# Mutating a minibinder against YwnA

The target was YwnA, an HTH-type transcriptional regulator from Bacillales: MNSDFTIAVHSLSYLAHLPERVAPSDRIARSVSVHPVRVRKVLSLLRKKGYIKSREGAKGGFELNCAPDQVTLDELYVLTSEGSIKPKFPNPNPQCLIGSNIEKAMDGIFLDLEDQVGHYLRNYTIADILARVERQSRA

The starting binder had 69 residues in three helices: SADEEAERISERKWEEFKASGLLNDDAAYARFFREQLRLLRAYRRARGEPPDPDDELDEERLRRRLAAQ

Predicted starting complex, target first:
């Protein structure tokens, strides 16, 4: 699982949950409970892409800048992915037929898988995630 | 590498902070967050990387909030 993806989903869901839809970055990072510097880097990416914006003042921080029911998990997965879900095969041995070729032979299979993941994640939004979280907090 | 060593130290300090039981203390968390941000900025400055404006704004906002308490 790509942890930048989970940080992005959590951060946007956290902001969408707040009445003011704004929080300072340290409060967002504390909620995510991942290394604060890594959370900070993901928040910077979200701001650069327009999902959040900086807000001035004593009650400033990052403010949600998107409609939660319009932000899909697919777009966040694409945004935060450094590559495909294709596994890496470390230590290729150029003297070995299998070892030197297996990654390329798997390419087509994983392209199809990435496509299916995208189609699946497109059906879920930040609003859907928040609703599920709220339902589970009552159980 | 020096980058990998800095990341290991930063990760260890994060684990120590979590074990300290102060994760839910707003002021303690804010001080920890600010210290980590200052260390990252100093490290990147030593490597010649340009400052990230978002990091500087967060540092200043945290400084003002902690000074007011």
């Amino acid at each position: 699982m790509n942890s930048d993806f989970t940080i992005a989903v959590h951060s946007l869901s956290y902001l969408a949950h707040l009445p003011e839809r704004v929080a300072p970055s340290d409060r967002i990072a504390r909620s995510v409970s991942v290394h604060p510097v890594r959370v900070r880097k993901v928040l910077s990416l979200l701001r650069k892409k327009g999902y959040i914006k900086s807000r001035e003042g004593a009650k400033g921080g990052f403010e949600l800048n998107c409609a939660p029911d319009q932000v899909t998990l697919d777009e966040l997965y694409v945004l935060t992915s450094e590559g495909s879900i294709k596994p890496k095969f470390p230590n290729p041995n150029p003297q070995c037929l299998i070892g030197s070729n297996i990654e390329k032979a798997m390419d087509g299979i994983f392209l199809d898988l990435e496509d299916q993941v995208g189609h699946y994640l497109r059906n879920y939004t930040i609003a859907d995630i928040l609703a599920r979280v709220e339902r589970q907090s009552r159980a | 590498s020096a980058d990998e060593e800095a990341e290991r130290i930063s990760e260890r300090k994060w684990e120590e902070f979590k074990a300290s039981g102060l994760l839910n203390d707003d002021a303690a968390y804010a001080r920890f967050f600010r210290e980590q941000l200052r260390l990252l900025r100093a490290y990147r400055r030593a490597r010649g990387e340009p400052p990230d404006p978002d990091d500087e704004l967060d540092e200043e906002r945290l400084r003002r909030r902690l000074a007011a308490q």

The site centred on two helical stretches of the target, S25 to R30 and P36 to R47, and the loop between them carrying H35. Target A29, P36 and V37 offered nonpolar surface among charged residues such as D26, R27, R30 and R40, and the site extended to the segment from S54 to F62.

Nothing here was measured experimentally; all structures and binding effects are computational predictions. Mutations always refer to the binder, and each mutant was compared with the parent sequence, meaning the best design up to that point.

## 1. D26->P/A27->E/L62->A

Binder D26 formed salt bridges with target R27 and R30, A27 had no steady partner, and L62 rested against target D26. As a result of these mutations, predicted affinity roughly held, and the parent was kept.

P26 leaned on target R30, while E27 and A62 made no lasting contact. Binder Y29 lost its hydrogen bond, but new contacts from binder E7 and Q36 may have offset the losses.

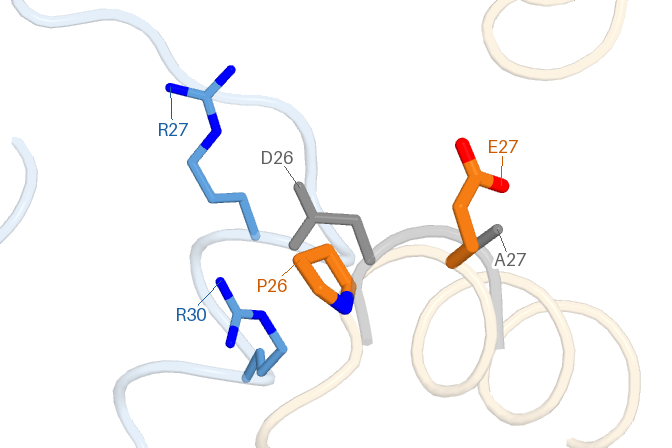
D26->P and A27->E near target R27 and R30, with old side chains gray, new ones orange and target residues blue. In every panel, a dashed line is a polar contact in that particular model; the text goes by what most predictions agree on, which may be fewer bonds.

## 2. S10->D/F32->I

Binder S10 hydrogen-bonded to target H35, and F32 lay against target P36. With both mutations made, binding was predicted to be far poorer.

No reliable binding mode emerged. A carboxylate may have suited the H35 loop badly, or isoleucine may have fitted the proline less well than a flat ring.

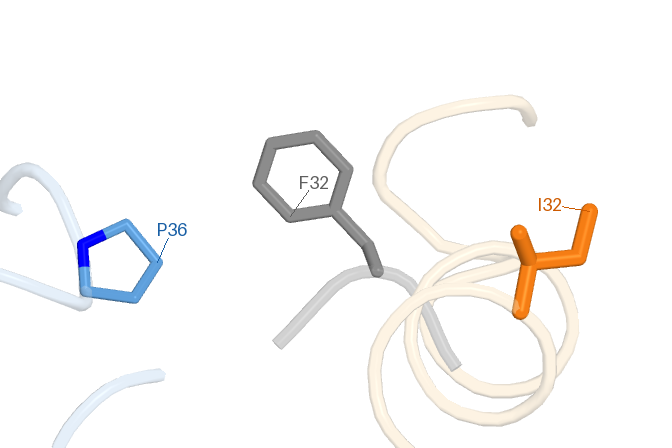
F32->I beside target P36, with the mutant overlaid on the parent's pose.

## 3. W14->N/D25->E

W14, in the binder's first helix, covered target S33, V34, H35 and P36, while loop residue D25 only grazed target R30. The double substitution sharply reduced predicted affinity.

The binder could not be placed with confidence. Losing tryptophan was the likelier cause, since asparagine cannot cover the same surface.

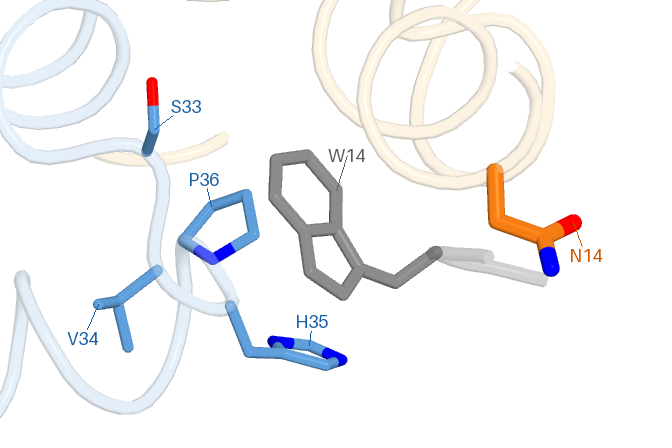
W14->N overlaid on the parent's pose, with target S33, V34, H35 and P36.

## 4. E11->T/F33->R

Binder E11 brushed target H35, and F33, in the second helix, sat among target S25, D26, A29 and P36. Once both were changed, the modelled interaction was severely undermined.

There was no dependable complex to inspect. Arginine plausibly fitted badly in a partly nonpolar niche near target R40, although its effect was not isolated.

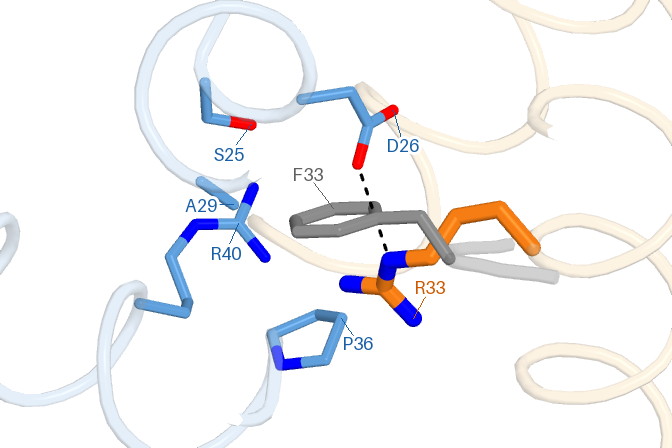
F33->R among target S25, D26, A29, P36 and R40.

## 5. D3->Y/D58->A

Binder D3 had no steady contact. D58, in the third helix, hydrogen-bonded to target S25 and formed a salt bridge with target R40. As a result of the pair, predicted affinity increased greatly, and this mutant became the parent sequence.

Y3 found no stable partner, and A58 only skimmed target S25. Target R40 lost its bond to the binder's D54 backbone but gained packing from binder L40 and D55 and a salt bridge from D52. Removing D58 may have let that arginine settle more favorably, though neither mutation was tested alone.

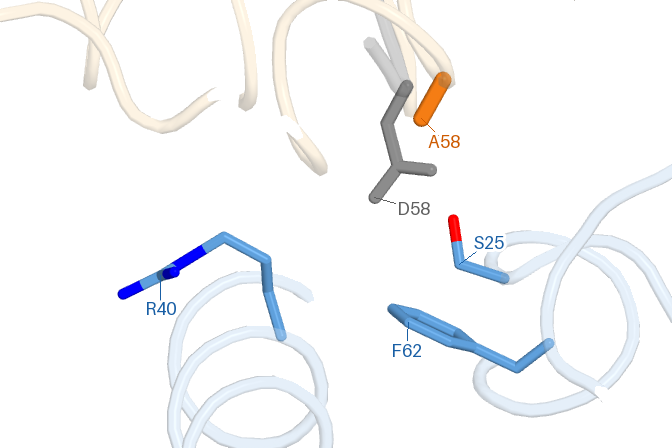
D58->A with target S25, R40 and F62.

## 6. D26->E/Y29->E

Binder D26 paired with target R30. Y29 lay against target D26 and R30 and hydrogen-bonded to the latter's backbone. With these changes, predicted binding was probably poorer, so the parent stayed.

E26 formed a salt bridge with target R27, and E29 with target R30. These apparently did not repay the lost ring packing and the contacts lost by binder N24, D52 and D55.

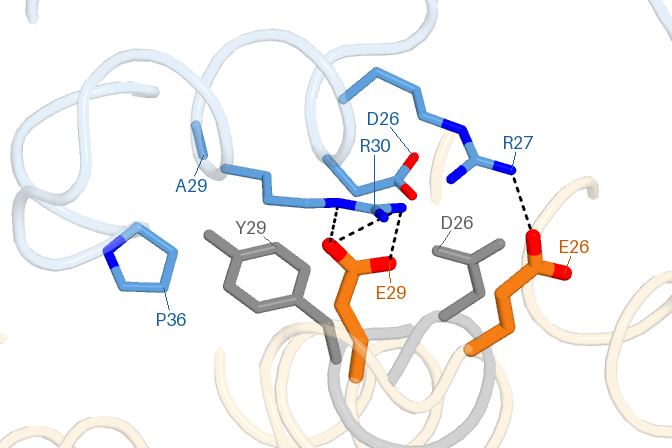
Y29->E and D26->E with target D26, R27, A29, R30 and P36.

## 7. S10->Q/Y29->F/L62->A

Binder S10 bonded to target H35, Y29 touched target D26 and R30, and L62 also met target D26. The triple substitution greatly reduced predicted affinity.

No convincing pose remained to show why. Glutamine may have been too long for serine's place, but any of the three could have contributed.

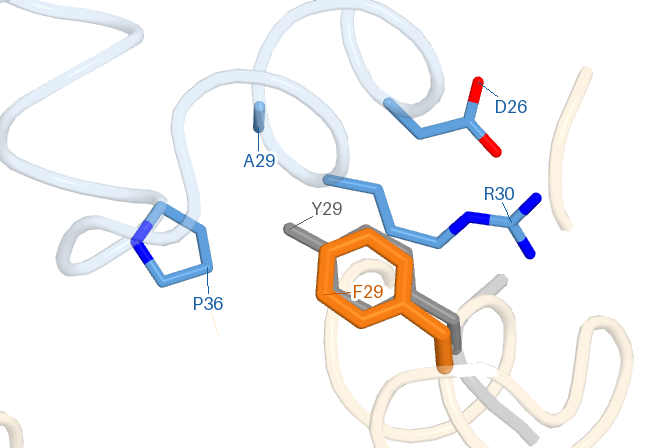
Y29->F with target D26, A29, R30 and P36.

## 8. D54->P

Binder D54 formed a salt bridge with target R47, hydrogen-bonded to target S54 and nestled against target F62. Once proline replaced it, the predicted interaction was badly weakened.

The binder's placement became uncertain. Proline cannot make those polar contacts, and it may also have distorted the third helix.

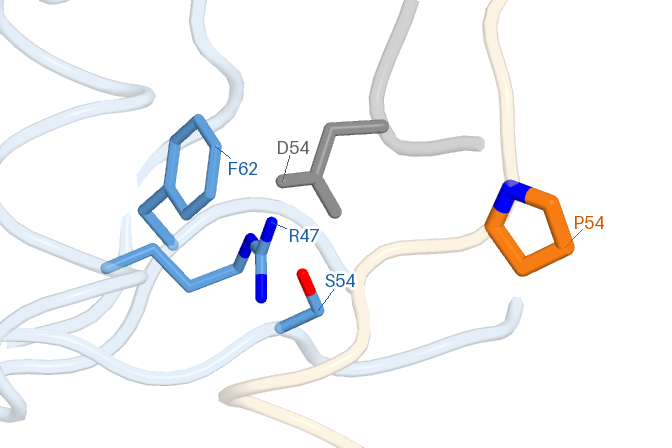
D54->P superimposed on the parent's pose, with target R47, S54 and F62.

## 9. D54->P/L62->I

Binder D54 engaged target R47, S54 and F62, while L62 touched target D26. As a result of the two mutations, computed affinity fell steeply.

Again no trustworthy pose appeared. The proline was probably enough to explain this, and isoleucine did not rescue it.

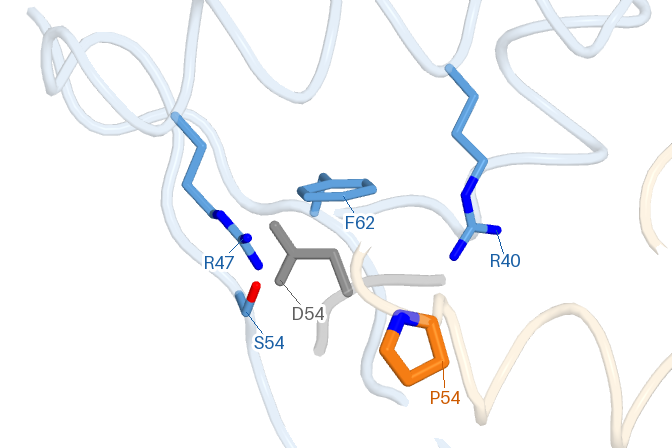
D54->P with target R40, R47, S54 and F62.

## 10. S10->H/F33->N/A58->H

Binder S10 bonded to target H35, F33 filled the niche by target A29 and P36, and A58 lightly touched target S25. With all three replaced, binding was expected to be much poorer.

No clear docking arrangement was found. Two small residues had grown while a central ring was removed, so both crowding and lost packing were plausible.

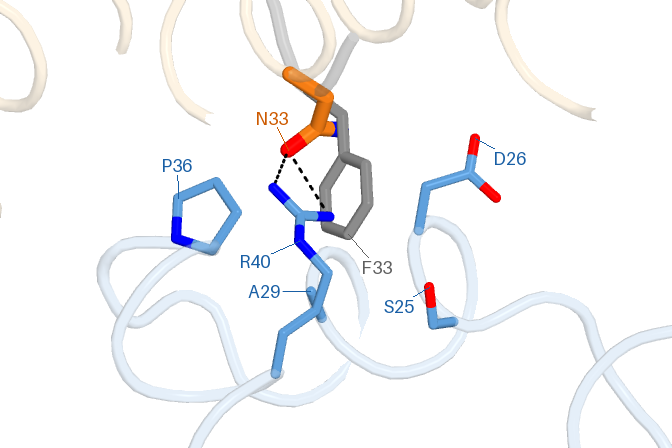
F33->N among target S25, D26, A29, P36 and R40.

## 11. E11->S/Y29->D/L57->R

Binder E11 grazed target H35, Y29 lay on target D26 and R30, and L57 met target E56. These substitutions strongly reduced predicted affinity.

The binder adopted a different pose, with S11 hydrogen-bonded to target R40, D29 bonded to target S44, and R57 unpartnered. Replacing a ring with an acid near target D26 may have disfavored the original arrangement.

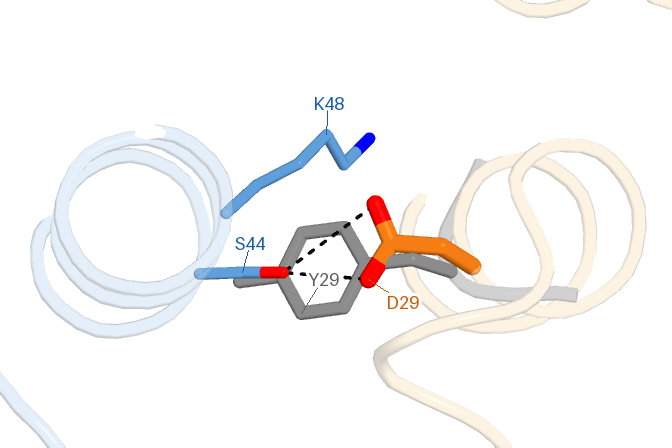
Y29->D with target S44 and K48, the parent binder overlaid on the new pose.

## 12. Y29->Q/D54->G

Binder Y29 contacted target D26 and R30, and D54 held target R47, S54 and F62. Once both were mutated, the modelled interaction was greatly undermined.

Q29 still touched target R30 and bonded to the backbone of target D26, while G54 made only a backbone hydrogen bond to target R40. Binder E4 gained a salt bridge to target K41, but binder L23 and L40 lost contacts. The new polar links seemed poor substitutes for the ring and the aspartate.

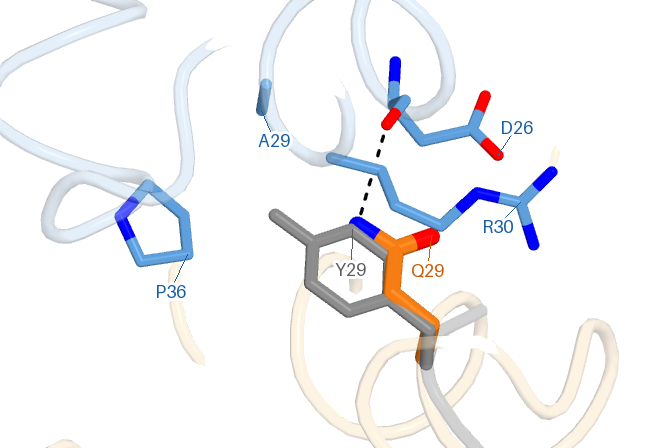
Y29->Q with target D26, A29, R30 and P36.

## 13. L23->S/L37->Q/L62->N

The backbone of binder L23 bonded to target R30, L37 pressed against target R40, and L62 against target D26. As a result of these mutations, predicted affinity dropped a long way.

The complex was too uncertain to read. Making three leucines polar may have weakened both the interface and the binder's own packing.

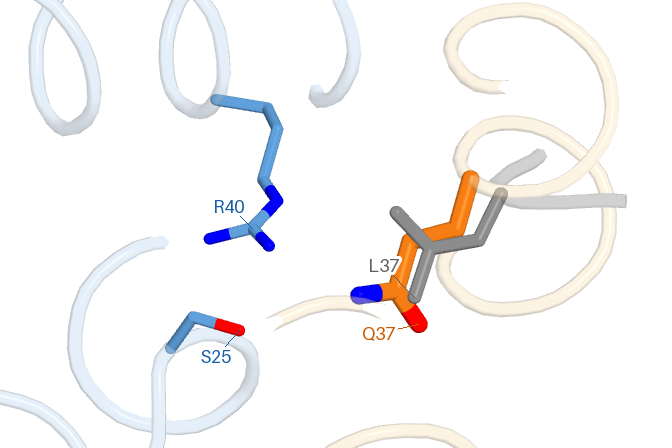
L37->Q with target S25 and R40.

## 14. Y29->F

Binder Y29 lay against target D26 and R30, with a hydrogen bond to the R30 backbone. With only its hydroxyl removed, binding was predicted to be better, and this became the parent sequence.

F29 lost the bond but kept the packing and also reached target A29 and P36, suggesting that nonpolar fit mattered more here. Binder Y3 gained a hydrogen bond to target S44, E7 paired with target R38, and F33 gained packing on target R40 as D55 lost it. In hindsight, mutant 7 probably suffered from its other mutations or from the combination.

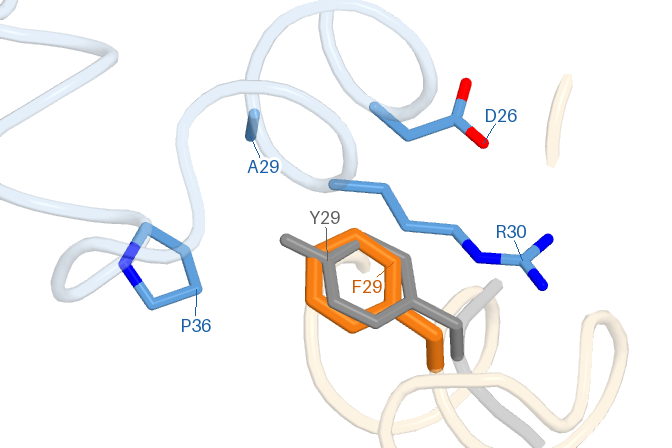
Y29->F beside target D26, A29, R30 and P36.

## 15. Q36->L

Binder Q36 sat against target P36 and V37. The Q36->L substitution drastically reduced predicted affinity.

No reliable pose was obtained, so contacts could not explain the result. Leucine's branched shape may have fitted badly despite the nonpolar neighbors.

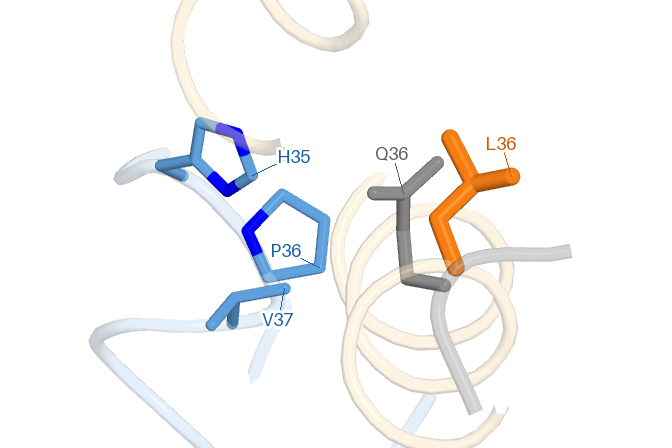
Q36->L overlaid on the parent's pose, with target H35, P36 and V37.

## 16. D54->Y/R61->Q

Binder D54 engaged target R47, S54 and F62. R61 bonded to the backbone of target R55 and G57 and touched target G60. Once both were replaced, the predicted interaction was weakened.

Y54 lay against target R40, R47 and F62 without the aspartate's polar bonds, Q61 merely brushed the target loop, and binder Q36 lost target V37. This part of the site appeared to favor specific polar partners over bulk.

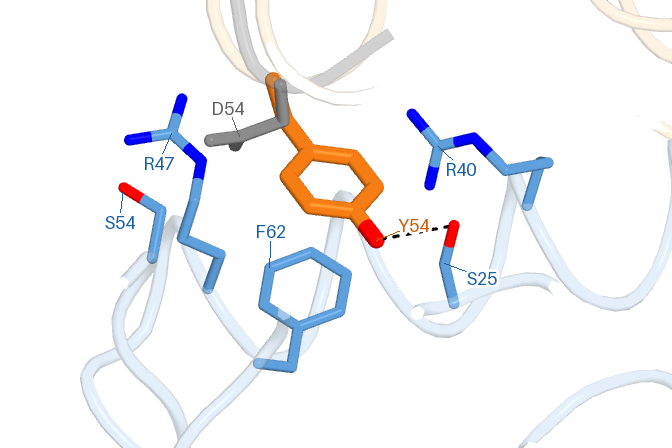
D54->Y with target S25, R40, R47, S54 and F62.

## 17. E11->D/D26->E/F33->Y

Binder E11 skimmed target H35, D26 paired with target R30, and F33 sat among target S25, D26, A29, P36 and R40. As a result of these mutations, predicted affinity increased, and all three were carried forward.

Y33 kept the ring's packing and added hydrogen bonds to target S25 and R40, a plausible but unisolated source of the gain. E26 paired with target R27 and lay along R30, though close to the like-charged target D26. D11 remained marginal. The backbone of binder E7 gained a bond to target H35, and binder D52 lost its salt bridge.

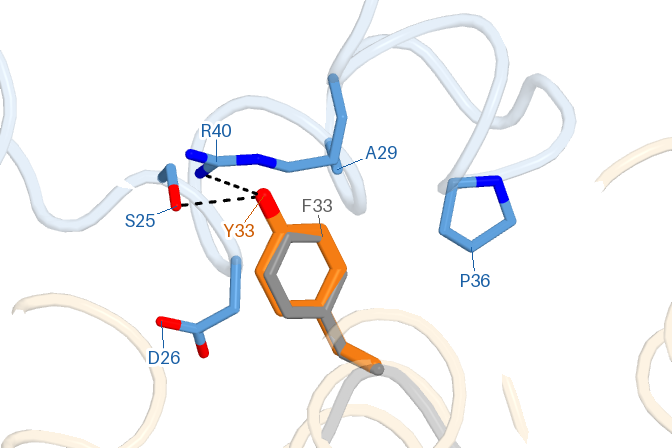
F33->Y among target S25, D26, A29, P36 and R40.

## 18. A30->H

Binder A30 made only slight contact with target D26. With histidine there, binding was predicted to be far poorer.

H30 hydrogen-bonded to target D26, but binder Y3, A6 and E7 lost contacts with target S44, V37 and H35, respectively. The larger side chain may have tilted the binder and loosened its first helix.

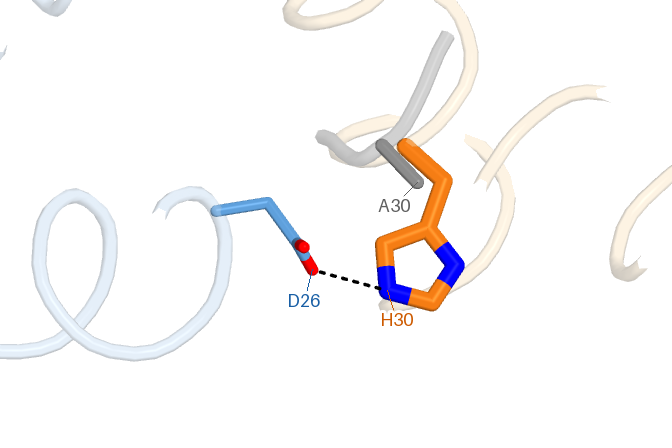
A30->H beside target D26.

## 19. Y3->D/S10->Q/Y33->L

Binder Y3 now lay across target V37, R40 and K41 and bonded to S44. S10 bonded to target H35, and Y33 linked target S25 and R40. The triple substitution greatly reduced predicted affinity.

No credible pose survived. Losing two rings was a likely cause, although S10->Q had also appeared in the poorly predicted mutant 7.

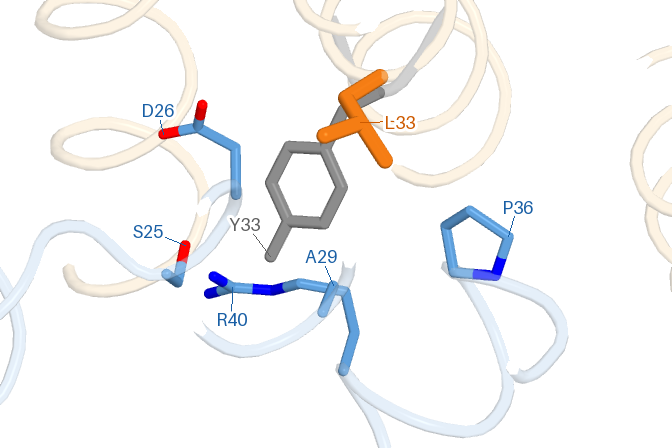
Y33->L superimposed on the parent's pose, with target S25, D26, A29, P36 and R40.

## What the predictions favored

The best design was mutant 17, which carried D3->Y/E11->D/D26->E/Y29->F/F33->Y/D58->A and was predicted to bind far better than the start: SAYEEAERISDRKWEEFKASGLLNDEAAFARFYREQLRLLRAYRRARGEPPDPDDELAEERLRRRLAAQ

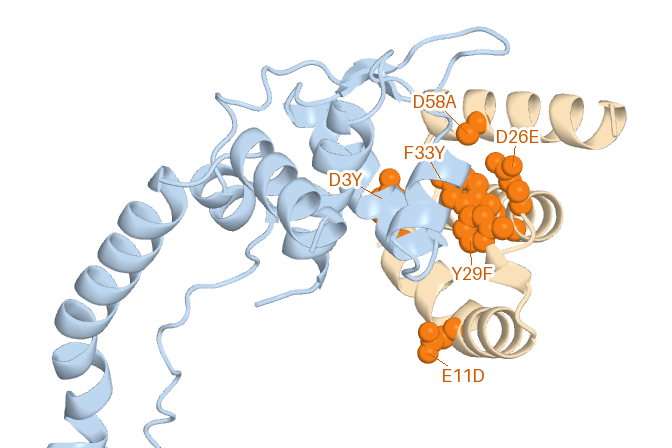
The final complex, with the target pale blue, the binder pale orange and side chains that differ from the start as orange spheres.

The predictions favored an aromatic centre around target A29, P36 and the H35 loop, built from binder W14, F29, F32 and Y33. Phenylalanine beat tyrosine at position 29, the only gain traced to a single mutation, while the hydroxyl of Y33 found partners in target S25 and R40. Binder Y3, L37 and L40 lined that same arginine, and alanine at 58 accompanied the largest gain.

Around this centre, the favored binder had well-placed polar groups: S10 at target H35, E7 at R38, D54 at R47 and S54, and R61 at the backbone of R55 and G57. It also kept glutamine at 36 and a small residue at 30.

On their own, proline at binder position 54, leucine at 36 and histidine at 30 were each strongly disfavored. Combined mutants also argued against replacing S10 or removing the rings at 14, 29 and 33. An extra hydrogen bond or salt bridge was generally a poor trade in these predictions when it cost existing packing.